User: How can a small helical binder cover a site where greasy side chains mingle with polar ones, across both helices and strands? The target is an SH3 domain-containing protein from Shewanella.

Target sequence: MPLLVGSILIVFQQNYEHITAHLSKAKDVESLKTLVTNGNILSISGNWAVVTTNSLNFRKEAGLSSTILANLKLGEPVEVIDDMGQDWLYVRAMIDDEIKSGWIHKDYVVSIKPSPRKSN

Starting binder: DNEENLSFEEQIARLEQYLQIGHIFYEKVKKAKDKESKEGKKYIKVMLSYLKRAIKAHKRIEKILNQ

Predicted complex (target, then binder):
Amino acid sequence: MPLLVGSILIVFQQNYEHITAHLSKAKDVESLKTLVTNGNILSISGNWAVVTTNSLNFRKEAGLSSTILANLKLGEPVEVIDDMGQDWLYVRAMIDDEIKSGWIHKDYVVSIKPSPRKSN
Amino acid sequence: DNEENLSFEEQIARLEQYLQIGHIFYEKVKKAKDKESKEGKKYIKVMLSYLKRAIKAHKRIEKILNQ
Repeated sequence: MPLLVGSILIVFQQNYEHITAHLSKAKDVESLKTLVTNGNILSISGNWAVVTTNSLNFRKEAGLSSTILANLKLGEPVEVIDDMGQDWLYVRAMIDDEIKSGWIHKDYVVSIKPSPRKSN
Repeated sequence: DNEENLSFEEQIARLEQYLQIGHIFYEKVKKAKDKESKEGKKYIKVMLSYLKRAIKAHKRIEKILNQ
């Protein structure tokens, strides 16, 4: 059904472009970028990534031999707490209706563009 | 959660996240060799889920701006 998928992609693109244009104007009026950078930051606007594999192991420690505590699903957002420059991210995720911290492999997530943070 | 009660700033932050995630999966659908595969259909489902969330958040923001 290639025509149906093409139509769905067009619908996404049209809505995306409309909303982002309107959002840019709304942000200018409210100066919301200043609010995000003032340290009174909403948790939702933190450093985020999204799971891009069907099932991603959520581990107790960084490493392939570490105990698997849960599995994250495709499309699930996680808040990145620490990126040590290794293959592993320390994240917060919603697990069984609770927020838990654990380790995931970097290859299976894509970063959501972080808010600008100017340290120095 | 009931997003109707979120502040304007929280609505903006949610909208931005939903758009970014939706766009990530939009790109995956575009790049998929077989968009009709089980994997391709899953990408489409996630993309549309986040688009729907983004549209709702945008409507709430419009209401706030028009008051």

Expert: It has to bury the greasy groups without stranding polar ones away from water or a partner. Every structure and binding outcome here is computed, not measured.

User: Mutations are all in the binder, each made on the best design so far and compared with it. F25L replaces a ring in the first helix that rests on target Val50, Leu74 and Gly75. Is binding gained or reduced?

Expert: Reduced, the prediction says, with no reliable pose. Leucine may be too small to span that patch.

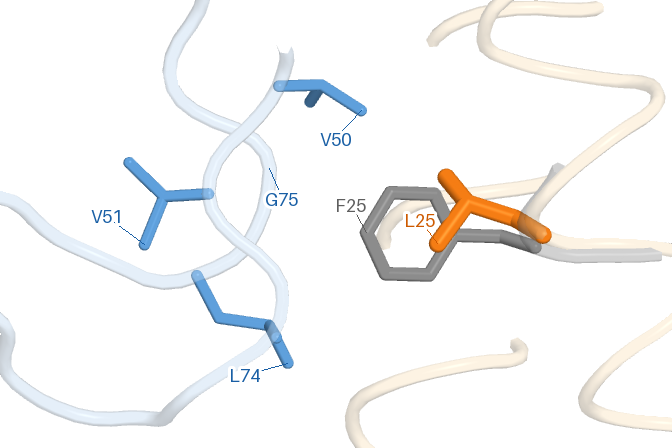
F25L overlaid on the earlier pose near target Val50, Leu74 and Gly75, with the old side chain gray, the new orange and the target blue. Dashes in these pictures mark polar contacts in a single prediction; the text goes by what most predictions agree on, which may be fewer bonds.

User: Binder Leu19, in the same helix, touches target Tyr16 and Ile19. Is binding better after L19R, or not?

Expert: It's predicted to be worse, and the placement becomes uncertain. A long, charged side chain probably suits those greasy neighbors poorly.

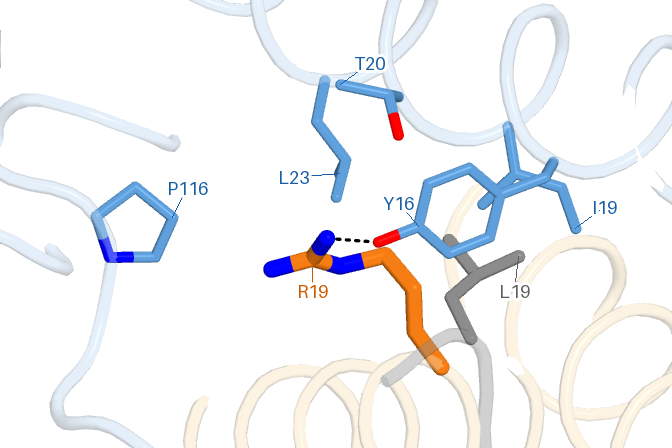
L19R with target Tyr16, Ile19 and Leu23.

User: In the binder's second helix, Glu62 leans on target His22. Would E62L bind weaker or stronger?

Expert: Probably neither; the predictions are roughly equal. Leucine still touches His22, suggesting the charge is dispensable. Glu62 stays.

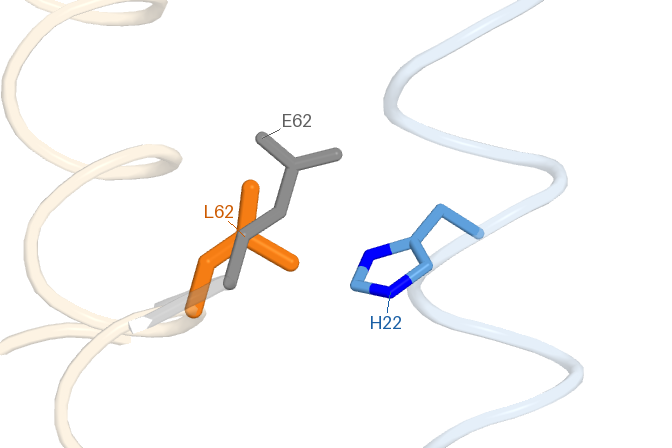
E62L with target His22.

User: Glu9, early in the first helix, has no lasting target contact. Does E9D show enhanced affinity?

Expert: No, predicted affinity is comparable, so it isn't kept. Aspartate grazes target Ile41 and Leu42, while binder Ile12 picks up target Lys27 and binder Leu65 picks up target Ala26, apparently to little effect.

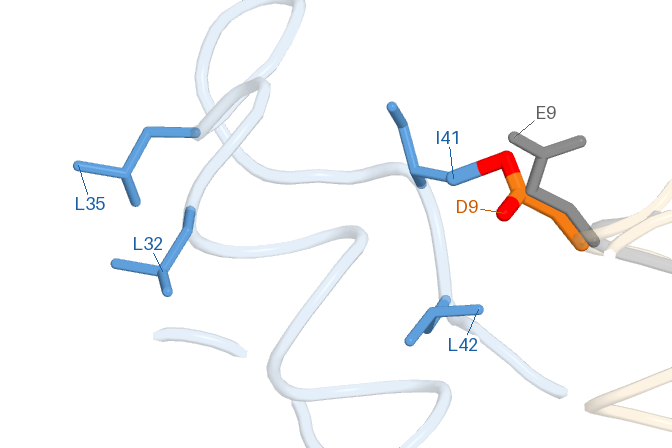
E9D with target Ile41 and Leu42.

User: Lys42, in the second helix, only brushes target Asn54 and Leu74. Is binding gained or reduced with K42Y?

Expert: Reduced in the model, which finds no convincing arrangement. A bulky ring may be hard to accommodate there.

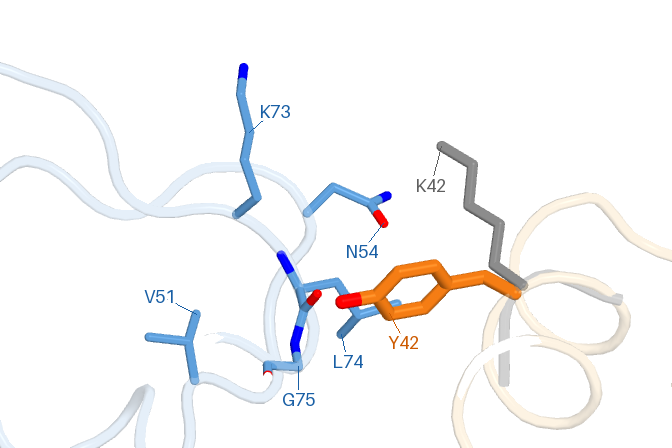
K42Y overlaid on the earlier pose near target Asn54 and Leu74.

User: Further along, binder Leu51 sits against target Phe12 and Asn15. Does L51Y make binding better?

Expert: No, worse is expected, and the pose is in doubt. Tyrosine could crowd the target helix where leucine fits.

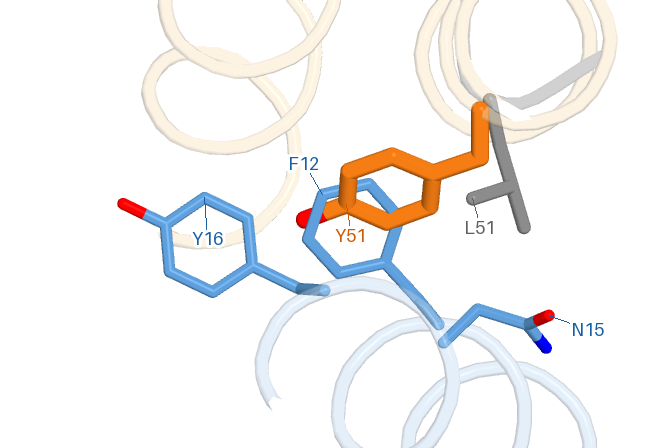
L51Y overlaid on the earlier pose near target Phe12 and Asn15.

User: Glu36, in the binder's loop, skims target Met1, Pro2 and Val5. Would E36F bind weaker or stronger?

Expert: Weaker, most likely, by the prediction. No trustworthy pose emerges, and the light original contacts don't explain the loss.

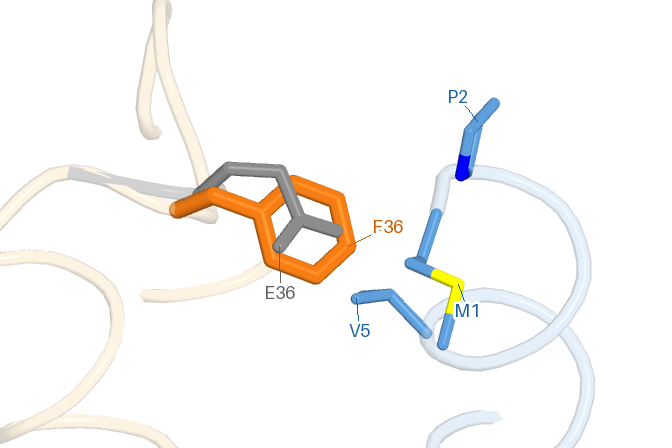
E36F overlaid on the earlier pose near target Met1, Pro2 and Val5.

User: Back at binder Leu19, against target Tyr16 and Ile19, does L19V enhance affinity?

Expert: No, computed affinity is diminished and the docking unsettled. Valine is greasy but shorter, and less favorable in a helix. With arginine also losing, this position seems to need leucine's shape as well as its hydrophobicity.

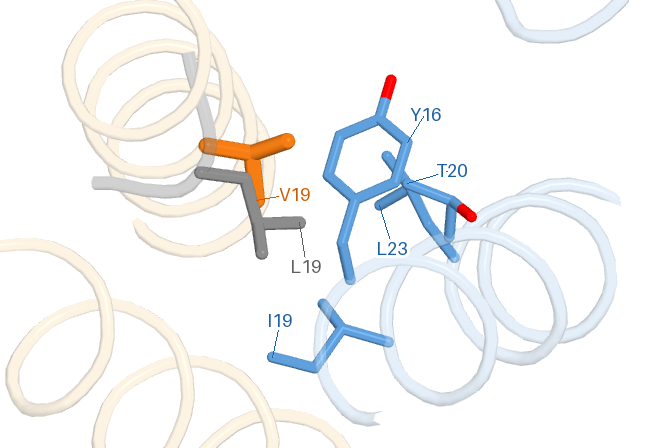
L19V with target Tyr16, Ile19 and Leu23.

User: K42D reverses the charge of the binder lysine that brushes target Asn54 and Leu74. Is binding gained or reduced?

Expert: Gained, as predicted, making this the best design so far. Asp42 hydrogen-bonds to target Asn54. A short carboxylate is plausibly well placed to meet that amide, where lysine and tyrosine are not.

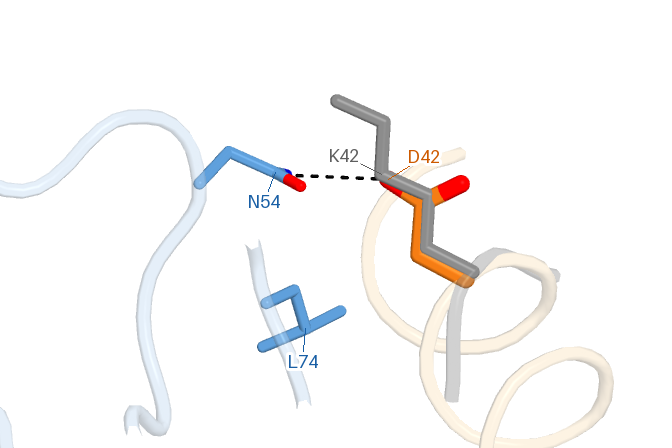
K42D with target Asn54 and Leu74.

User: With Asp42 in place, a turn further along, binder Val46 contacts target Leu74. Is binding better after V46I, or not?

Expert: It's modelled as worse, without a dependable pose. There may be no room for even one extra carbon.

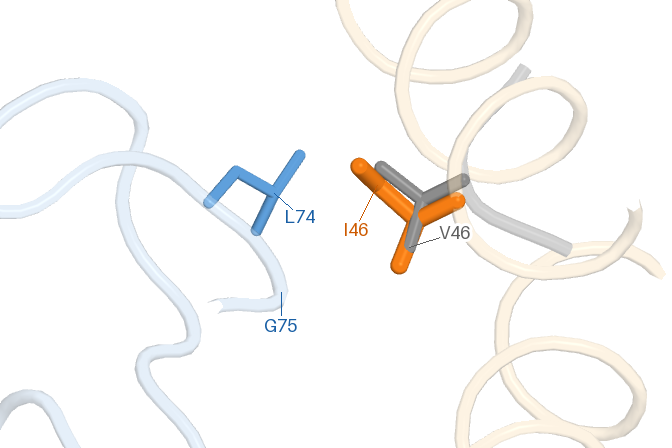
V46I with target Leu74 and Gly75.

User: Next door, binder Met47 lies against target Leu9 and Phe12. Would M47H bind weaker or stronger?

Expert: Far weaker, the model suggests, and it cannot place the binder with confidence. A rigid, polar ring likely fails to mold to this oily surface as methionine can.

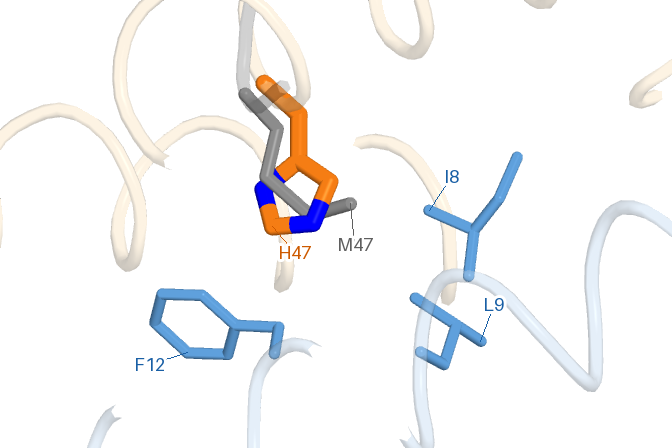
M47H with target Ile8, Leu9 and Phe12.

User: Ile24, in the first helix, meets target Val110. Does I24L show enhanced affinity?

Expert: No, it's expected to be diminished, with the geometry left unresolved. The two residues are isomers, so the position of the branch probably matters against this strand.

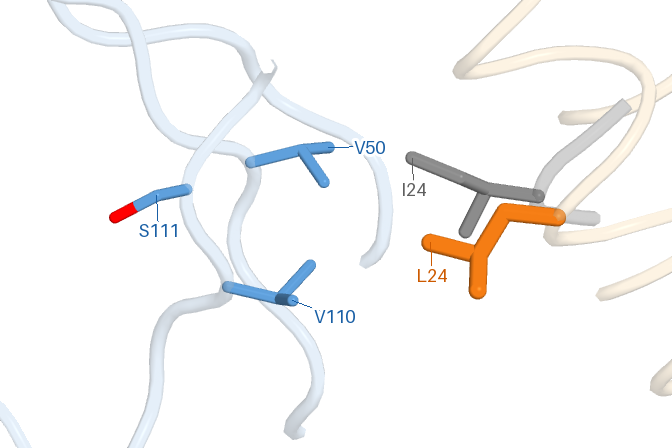
I24L with target Val50, Val110 and Ser111.

User: His58, in the second helix, touches target Ile19 and His22 and hydrogen-bonds to the latter. Is binding gained or reduced with H58L?

Expert: A reduction is predicted, and no clear pose remains. Leucine cannot supply that hydrogen bond, which may account for it.

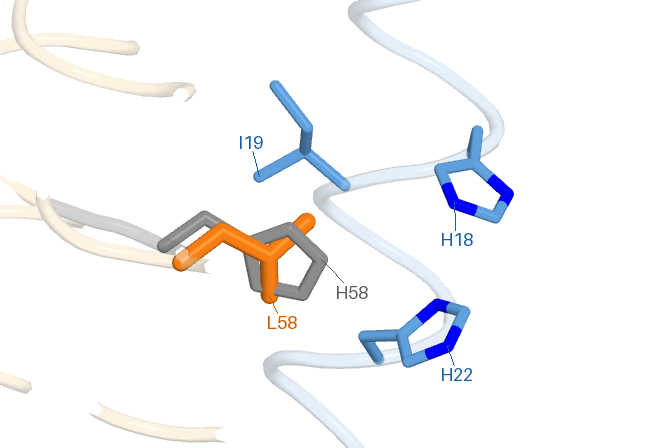
H58L with target His18, Ile19 and His22.

User: V46T puts a hydroxyl on the binder side chain that contacts target Leu74. Is binding better, or not?

Expert: Not; the calculation makes it worse. Threonine only grazes target Leu74 and Gly75, although binder Glu16 gains contact with target Lys27. Together with isoleucine's loss, this suggests the spot needs something both small and nonpolar.

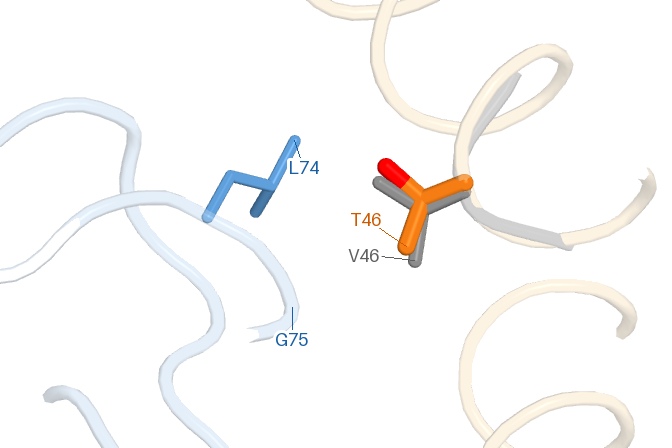
V46T with target Leu74 and Gly75.

User: Gln17, in the first helix, makes faint contact with target Trp48 and Ile112. Would Q17M bind weaker or stronger?

Expert: Stronger, according to the prediction, so Met17 joins Asp42 in the best design so far. It settles against target Ile112. Trading an amide for a nonpolar chain of similar length likely suits that greasy neighbor.

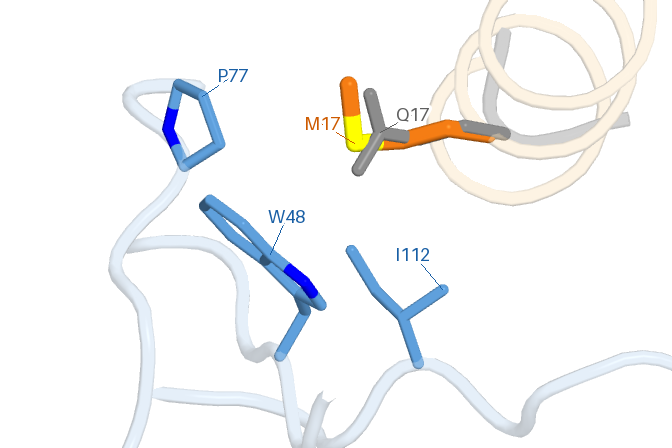
Q17M with target Trp48, Pro77 and Ile112.

User: Lys28, later in that helix, rests on target Thr52. Does K28L show enhanced affinity?

Expert: Yes, predicted affinity is greatly enhanced, and the mutation is kept. Leucine still touches Thr52, while binder Ile24 adds target Val50 and Ile112, and binder Ile12 adds target Leu32. Removing a charge beside the hydrophobic strand surface may let the whole helix seat more closely.

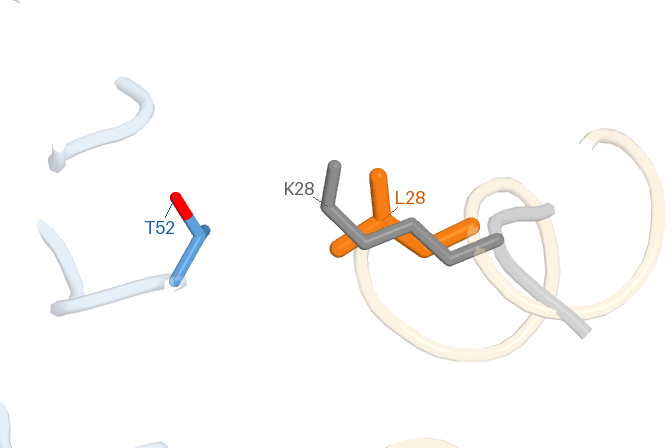
K28L with target Thr52.

User: Which design comes out best overall?

Expert: The one carrying Q17M+K28L+K42D. It is predicted to bind far better than the starting design, with a confidently modelled interface.

Its sequence: DNEENLSFEEQIARLEMYLQIGHIFYELVKKAKDKESKEGKDYIKVMLSYLKRAIKAHKRIEKILNQ

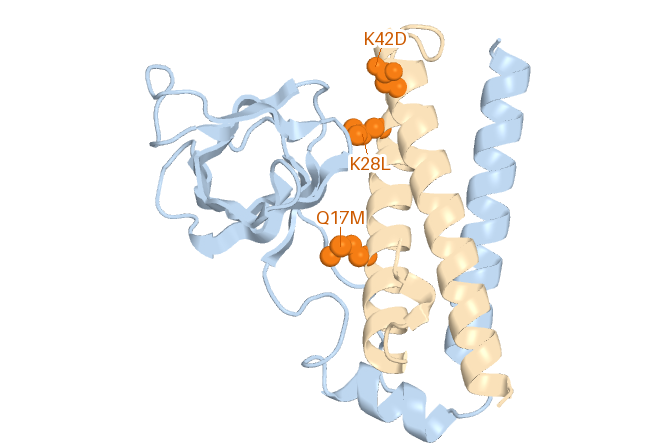
The whole final complex, with the target pale blue, the binder pale orange and side chains that differ from the start as orange spheres.

User: So what does this target want from a binder?

Expert: The predictions favor closely fitted nonpolar side chains on two surfaces. Along the target's helical face, binder Met47 covers Leu9 and Phe12, binder Leu51 meets Phe12 and Asn15, and binder Leu19 meets Tyr16 and Ile19. On the target's strands and adjoining loops, they favor the ring of binder Phe25 over Val50, Leu74 and Gly75, the branching of binder Ile24 at Val110, and small binder Val46 at Leu74. They also prefer binder Met17 and Leu28 to polar residues near target Trp48, Ile112 and Thr52.

Polar side chains are favored where they have a partner: binder Asp42 with target Asn54, and binder His58 with target His22. Binder positions 9 and 62 tolerate the one mutation tried at each. The predictions argue against polar or charged groups at binder positions 19, 46 and 47, against aromatic replacements at 36, 42 and 51, and against reshaping the fitted hydrophobic residues, even by a single carbon.